# Swapping side chains on an antibody against a Pseudonocardia cupin

The target is a cupin domain-containing protein from Pseudonocardia sp., possibly a single domain of it: SGAASLHVARIAPGGTLGRHPTRQWQLFAVVEGAGWVAGPDDVRQPVEAGRAAVWKPGEEHSAGSDAGMLVVIAQSDLPPI

Starting antibody Fv, numbered sequentially along each chain: VH: QVQLVQSGAEVKKPGSSVKVSCKASGGNISIYFISWVRQAPGQGLEWMGWILLLFDNTNYAQKFQGRVIITADESSNTAYMELNSLKSEDTAVYYCAKIPSPDLEIFDPGSDDSEGIWGQGTMVTVSS VL: DIVLTQTPLSLPVSLGDQASISCRSSQSLLRSDGNTWLHWYLQKPGQSPKLLIYKASNRESGVPDRFSGSGSGTDFTLKISRVEAEDLGVYFCSQNLRGNILTFGAGTKLELK

Predicted complex (target, then binder):
């Protein structure tokens, strides 16, 4: 398979991750806290600990959190299982 | 320690383009916010934009929107800034800088990064 | 956009003087994380900016303790308790509060009388 990466990130209270496409399949998993994600339709959907979003290559997406959230981000050339 | 090393000085004609490189060592450029800032001779500092390669996310200052392209390459651990349609007013020293964002922290295990690490600067001279 | 106004623009000193540089922000730089996202840099002739103080009052590693930053909200001060020759140059305040969009003060040139 292609390159893969795994990162832990904190979206600070009031922070956003601006709208952008992904190069690889992306798993965006909330470990702690709560926030929102938005996909190609730019419609915010709530997300909380124990939930995740999956974006395929080229999908525009964004995220944010009013209170802050801790996330795990996995990226790969192959879809996550 | 993270260090940022930039490409050498360039002399360009009006209407041409320049592409400045910024190679990171001691860290992984894909998880840094790499900002580009320029300084015309005798002038202050002017932010041009940033890239966060992990998310293919860029943000450009309105003044440079449409003329600047900021990219990065994970395999070479290098960020780039390309400025098109050069004018004499674009004569400046161009800096890259690792500037942590208050919005988002990407954990970098085994690194004790300081705030605000800058490259040495690249002089770009635009003259006929 | 957030405007930073530095005073004075030029500060002539003798070595050994105390120096004080002011930076005023058009908006509060305090974020809900409890941090104030105002930073101070020194740029010596022919060099890149070097970080001195981050988040209003924290000295960067290797910066002498004669440098101190203070203030909150919109009004900030950088103090040098005893100016040395190596401290001469241009001081900039900077902010990156929202979207990591940087703005800078116009600079204060610290120079010998």
């Amino acid at each position: 398979s292609g390159a893969a990466s795994l990162h832990v990130a904190r979206i600070a209270p009031g922070g956003t991750l601006g709208r952008h496409p992904t190069r690889q399949w992306q798993l965006f998993a909330v470990v702690e806290g709560a926030g929102w994600v938005a996909g190609p339709d730019d419609v915010r959907q709530p997300v909380e600990a124990g939930r995740a979003a999956v974006w395929k290559p080229g999908e525009e997406h964004s995220a944010g959190s009013d209170a802050g959230m801790l996330v795990v981000i996995a990226q790969s050339d192959l879809p996550p299982i | 320690q993270v260090q940022l090393v930039q490409s050498g000085a360039e002399v360009k004609k009006p209407g041409s383009s320049v592409k400045v490189s910024c190679k990171a060592s001691g860290g992984n450029i894909s998880i840094y916010f790499i900002s580009w800032v320029r300084q015309a001779p005798g002038q202050g500092l002017e932010w041009m934009g940033w890239i966060l390669l992990l998310f293919d996310n860029t943000n450009y200052a309105q003044k440079f929107q449409g003329r600047v392209i900021i990219t990065a390459d994970e395999s070479s651990n290098t960020a780039y800034m390309e400025l098109n349609s050069l004018k004499s007013e674009d004569t400046a020293v161009y800096y890259c800088a690792k500037i942590p964002s208050p919005d988002l922290e990407i954990f970098d295990p085994g690194s004790d990064d300081s705030e605000g690490i800058w490259g040495q600067g690249t002089m770009v001279t635009v003259s006929s | 956009d957030i405007v930073l106004t530095q005073t004075p623009l030029s500060l002539p000193v003798s070595l050994g003087d105390q120096a004080s540089i002011s930076c005023r922000s058009s908006q509060s730089l305090l974020r809900s994380d409890g941090n104030t996202w105002l930073h101070w840099y020194l740029q010596k002739p022919g060099q890149s900016p070097k970080l001195l103080i981050y988040k209003a009052s924290n000295r960067e590693s290797g910066v002498p303790d004669r440098f101190s930053g203070s203030g909150s909200g919109t009004d900030f001060t950088l103090k040098i308790s005893r100016v040395e020759a190596e401290d001469l140059g241009v001081y900039f305040c900077s902010q990156n509060l929202r979207g990591n969009i940087l703005t800078f003060g116009a600079g204060t040139k610290l120079e010998l009388k």

All structures and binding effects here were predicted by computer, not measured in a lab.

## 1. Heavy-chain L54Y + F55Y + F107L

This variant was computed to be unfavorable, so the starting design remained the template. In CDR-H2, Y54 gained a hydrogen bond to target H7 but lost leucine's backbone bond to target Q75, while Y55 lost touch with target Q26. In CDR-H3, L107 held on to target V8 but no longer reached R10 or L70. The cost could not be assigned to any one swap.

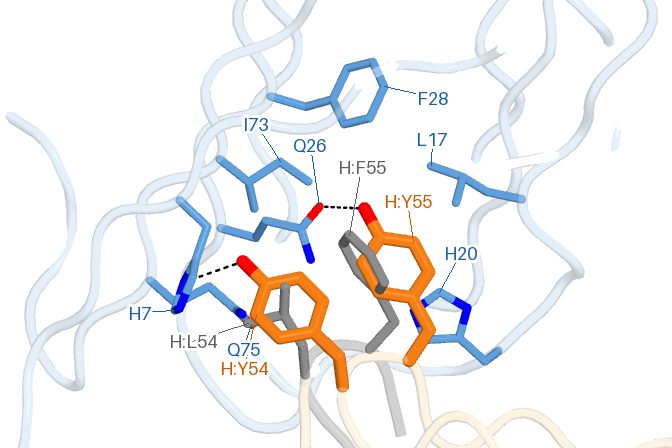
Heavy-chain L54Y and F55Y near target H7, L17, H20 and Q75, with old side chains gray, new ones orange and target residues blue. Dashes in these pictures mark polar contacts in a single prediction; the text goes by what most predictions agree on, which may be fewer bonds.

## 2. Heavy-chain F55L

Predicted binding improved, and this variant became the template. Phenylalanine had rested against target L17, H20, Q26 and I73. Leucine kept only the I73 contact and the backbone hydrogen bond to H20. Nearby, heavy-chain L104 picked up target L17, and heavy-chain N57 lost its bond to target G18. A smaller, flexible hydrophobic side chain may fit this spot with less strain.

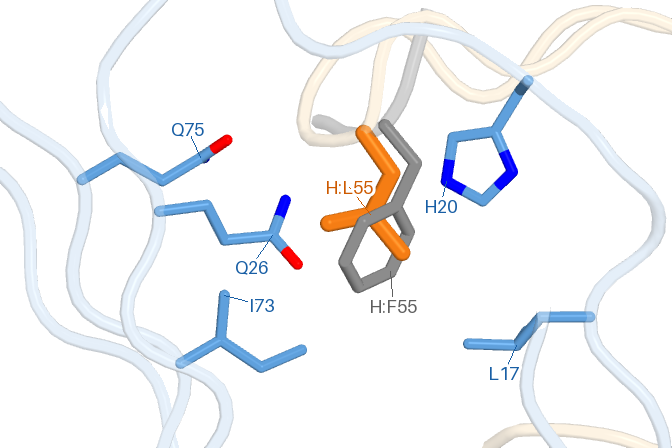
Heavy-chain F55L beside target L17, H20, Q26 and I73.

## 3. Heavy-chain D56N + L104I + F107I

Together these swaps were expected to help, and all were carried forward. N56 traded aspartate's salt bridge and hydrogen bond with target R23 for a bond to the backbone of P21, while still leaning on R23. I104 added target A9 to its contacts with I11 and L17. I107 stayed on target V8 but let go of L70, and heavy-chain D103 gained a bond to the target's T16 backbone.

Isoleucine favors extended backbones, which may suit a stretch of CDR-H3 that pairs with a target strand, though no swap was isolated.

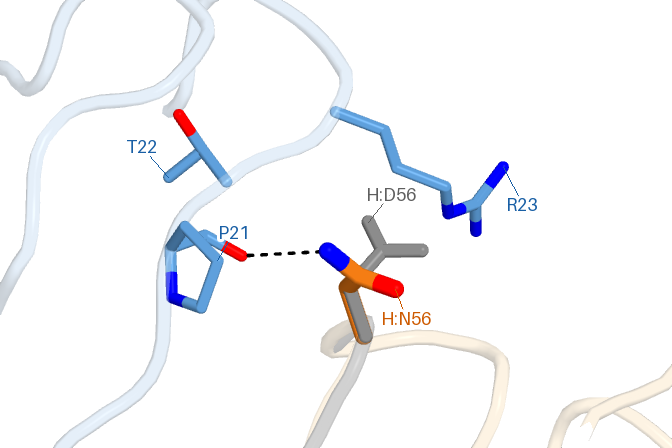
Heavy-chain D56N beside target P21, T22 and R23.

## 4. Heavy-chain L55W + N57Q + D103T

Predicted binding was sharply reduced. Tryptophan spread well beyond leucine's footprint, reaching target F28, H61, S62 and A63, and Q57 shifted from target H20 to G18. Meanwhile, T103 lacked the bond to target T16, and heavy-chain L53 and L54 lost their backbone bonds to target R23 and Q75. The bulky ring may have pushed CDR-H2 out of position, but the other swaps could have contributed.

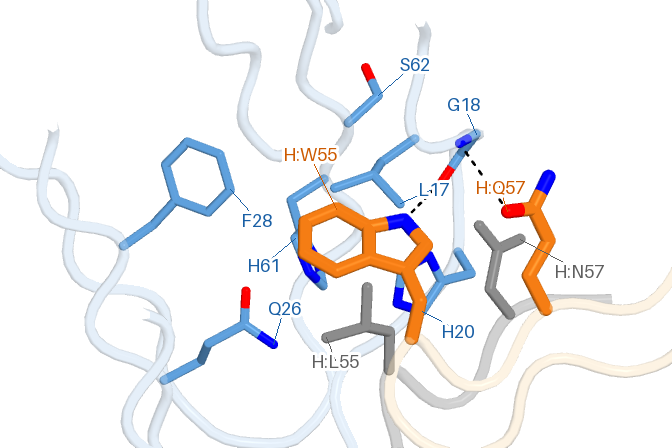
Heavy-chain L55W and N57Q among target L17, G18, H20, F28 and H61.

## 5. Heavy-chain I106L

This swap was expected to hurt. Isoleucine in CDR-H3 had packed against H7 on the target strand, whereas leucine only grazed V8 and A9. The two side chains have the same atoms, so the position of the branch probably mattered.

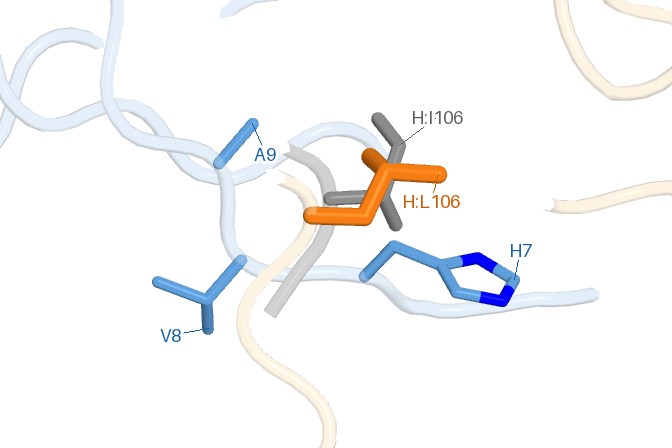
Heavy-chain I106L over target H7, V8 and A9.

## 6. Heavy-chain N57G

The glycine variant was inferior by the score. Asparagine had sat against target H20, and removing the side chain left little of that contact. Glycine may also have made CDR-H2 floppier.

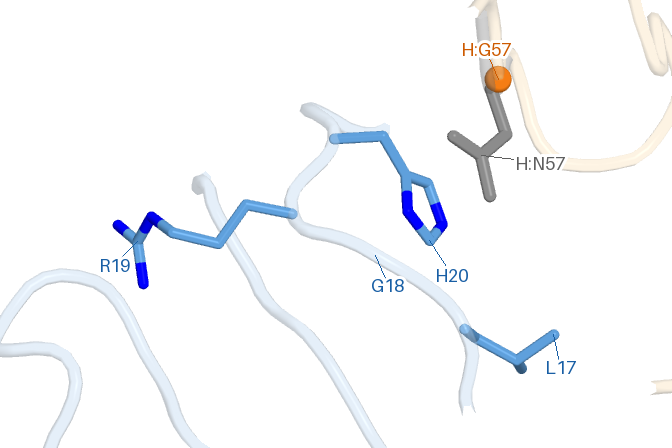
Heavy-chain N57G near target G18 and H20.

## 7. Heavy-chain E105D

Predicted binding was essentially unchanged, and the template kept E105. Both residues formed a backbone-to-backbone hydrogen bond with target R10, which a shorter side chain need not disturb.

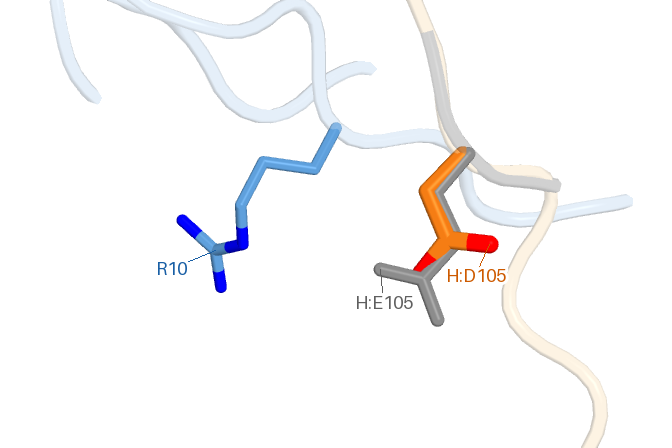
Heavy-chain E105D beside target R10.

## 8. Heavy-chain N57Q

On its own, this swap was computed to be neutral and was not kept. Glutamine preserved the packing on target H20 and added a bond to the G18 backbone, while heavy-chain L53 lost its bond to target R23. That made N57Q an unlikely sole cause of the drop in variant 4.

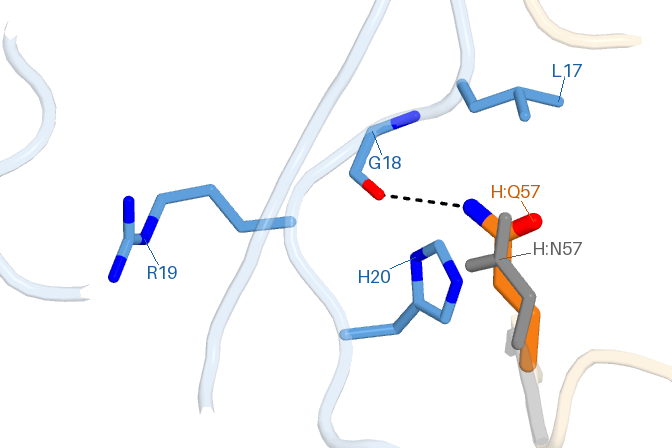
Heavy-chain N57Q near target G18 and H20.

## 9. Heavy-chain N57L

Leucine scored about level with the template, so N57 stayed. It covered target H20 much as asparagine had. With polar and nonpolar residues tolerated but glycine penalized, this position seemed simply to need a side chain against the histidine.

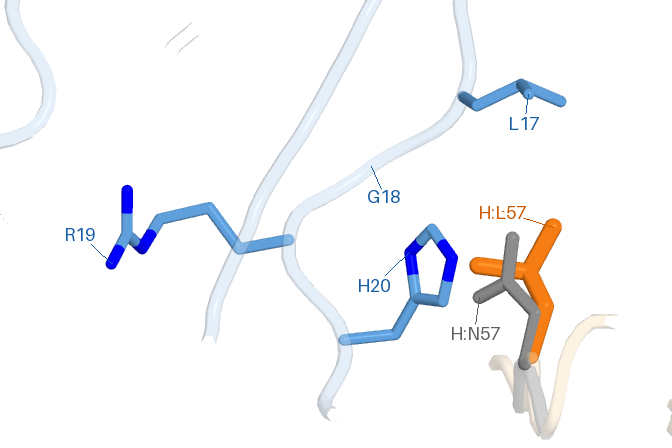
Heavy-chain N57L near target L17 and H20.

## 10. Heavy-chain N56D + P102I, with light-chain R31Y

The combination was computed to be strongly unfavorable. D56 restored the salt bridge to target R23 at the expense of the P21 bond. I102 made no lasting contact where proline had brushed target A12. In CDR-L1, Y31 bonded to the target backbone at G15, whereas arginine had bonded at P13.

These contacts did not explain so large a drop, especially as D56 had been present in earlier templates. Losing the proline may have loosened CDR-H3.

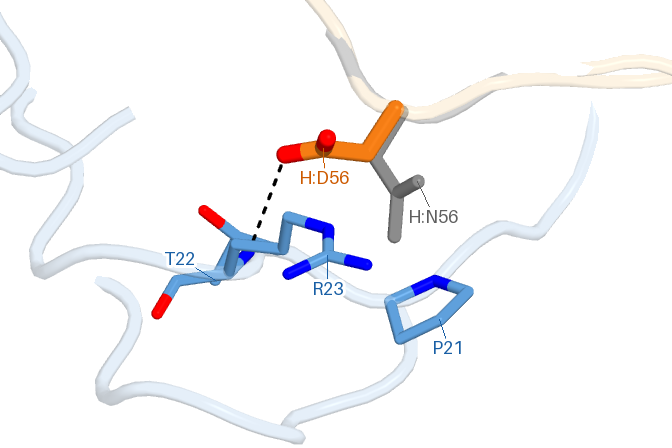
Heavy-chain N56D beside target P21, T22 and R23.

## 11. Heavy-chain I107E

Adding a charge here left predicted binding about the same, and I107 remained. Like isoleucine, glutamate packed on target V8 and paired with its backbone. The position apparently did not require a hydrophobic residue.

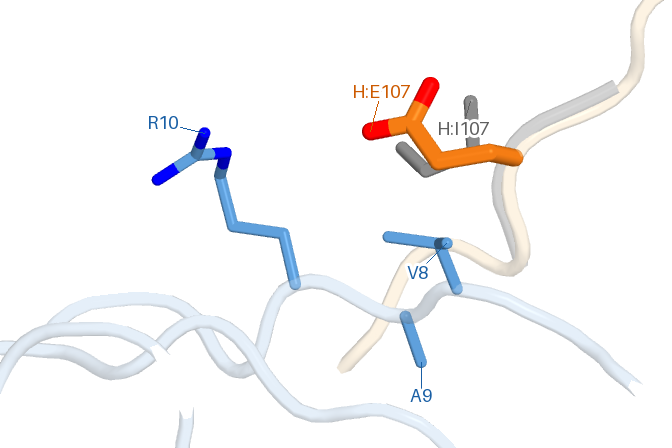
Heavy-chain I107E alongside target V8, A9 and R10.

## 12. Heavy-chain D103V

Predicted binding fell with this swap. Valine kept the backbone bond to target A12 and the contact with G15, but it could not replace aspartate's hydrogen bond to the T16 backbone. A small carboxylate likely suited this patch of polar backbone better than a branched hydrocarbon did.

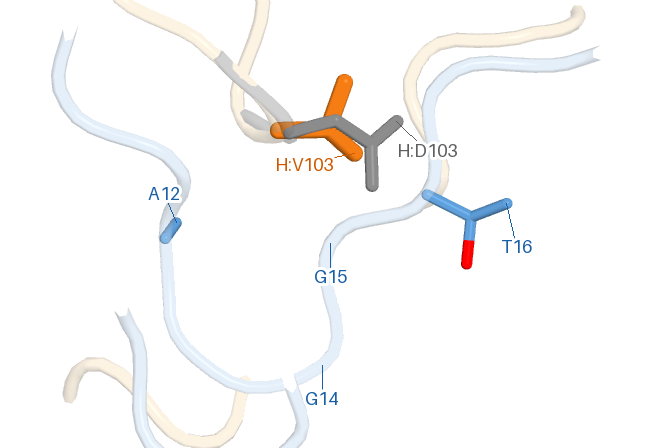
Heavy-chain D103V near target A12, G15 and T16.

## 13. Heavy-chain L54V

This swap was expected to make little difference and was set aside. Valine retained both the packing on target H7 and the backbone bond to Q75, so the smaller side chain seemed sufficient. Heavy-chain L53 lost its bond to target R23 without an evident penalty.

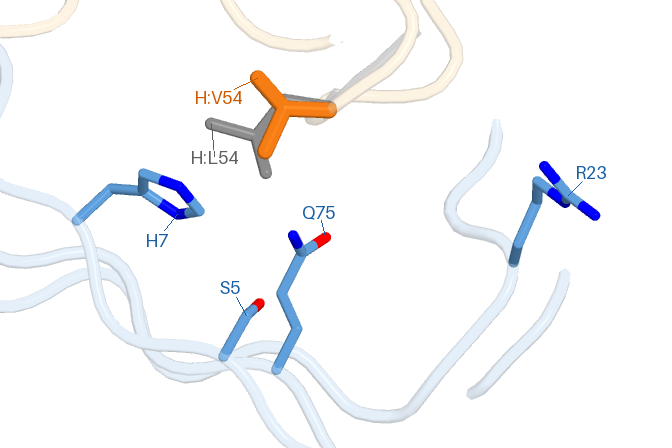
Heavy-chain L54V near target H7, R23 and Q75.

## 14. Heavy-chain I104V

Predicted binding held steady, and the template kept I104. Valine still touched target L17 but fell short of A9 and I11. Heavy-chain D103 also lost its bond to target T16, which suggested that this bond alone did not explain the D103V result.

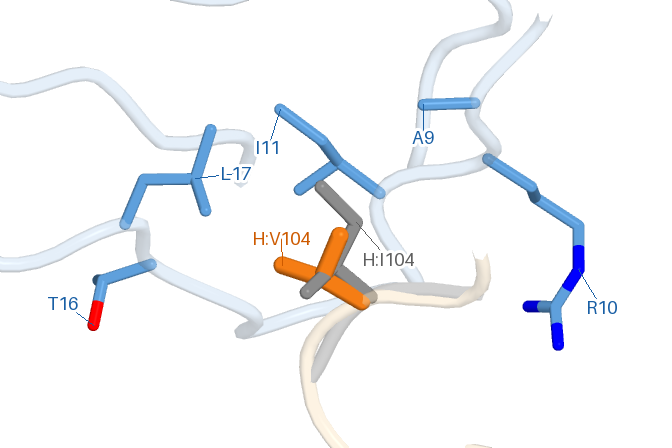
Heavy-chain I104V near target A9, I11 and L17.

## 15. Heavy-chain L53H + S111G + D113N, with light-chain S32A

This variant was superior by the score and became the template. Heavy-chain L53 had only made a backbone bond to target R23; histidine kept it and added packing and further hydrogen bonding to that arginine. Light-chain A32 settled against target P13, which serine had only grazed, a plausible match of methyl group and proline ring.

Heavy-chain positions 111 and 113 had no steady target contact before or after. The new contacts at R23 and P13 offered the most direct explanation, but the credit belonged to the whole set.

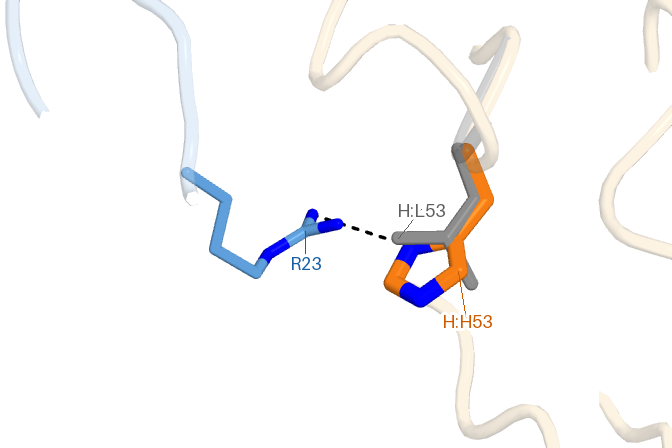
Heavy-chain L53H beside target R23.

## 16. Heavy-chain P102A + D103N + I104V + E105D

These CDR-H3 swaps were expected to hurt badly and were discarded. A102 brushed target A12 as proline had. N103 kept its hydrogen bonds but stopped packing on target G15 and T16, and V104 lost A9 and I11. D105 lacked the salt bridge that E105 made with target R10 in this template, and light-chain A32 came off target P13.

I104V and E105D had each been neutral on the previous template. Small losses may have added up, or the swaps at 102 and 103 may have unsettled the loop.

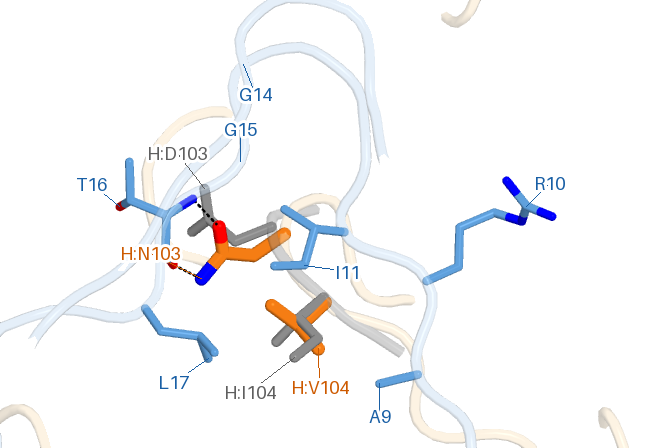
Heavy-chain D103N and I104V near target A9, I11, G15, T16 and L17.

## The final design

Variant 15 was the best overall, with a confidently modelled interface and predicted binding far better than the start. It carried heavy-chain L53H + F55L + D56N + L104I + F107I + S111G + D113N and light-chain S32A.

Final sequence: VH: QVQLVQSGAEVKKPGSSVKVSCKASGGNISIYFISWVRQAPGQGLEWMGWILHLLNNTNYAQKFQGRVIITADESSNTAYMELNSLKSEDTAVYYCAKIPSPDIEIIDPGGDNSEGIWGQGTMVTVSS VL: DIVLTQTPLSLPVSLGDQASISCRSSQSLLRADGNTWLHWYLQKPGQSPKLLIYKASNRESGVPDRFSGSGSGTDFTLKISRVEAEDLGVYFCSQNLRGNILTFGAGTKLELK

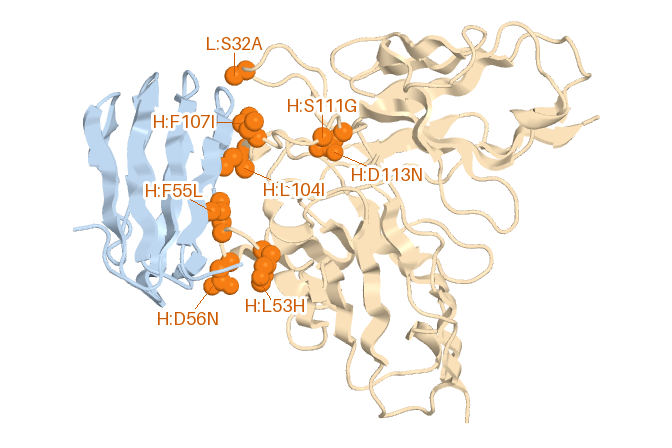
The final complex, with the target pale blue, the binder pale orange and side chains that differ from the start as orange spheres.

## What this target wants from a binder

The predictions favored a CDR-H3 that pairs with the target backbone, joining heavy-chain 103, 105 and 107 to target A12, R10 and V8. Aspartate was preferred at 103, and isoleucine at 106 against target H7. Heavy-chain 104 accepted a branched hydrophobic residue near target L17, 105 took either acid, and 107 took isoleucine or glutamate.

In CDR-H2, they favored leucine at heavy-chain 55 against target I73, a modest aliphatic residue at 54, and a side chain at 57 to cover target H20. Heavy-chain H53 and N56 around target R23, and light-chain A32 on target P13, were supported only as parts of combinations.

The predictions argued against heavy-chain G57, L106 and V103, and against returning to phenylalanine at 55. Other aromatics at heavy-chain 54 or 55 and replacements for P102 were also suspect, though they were tried only alongside other swaps. Overall, a well-fitting shape appeared to count for more than extra contacts or an added salt bridge.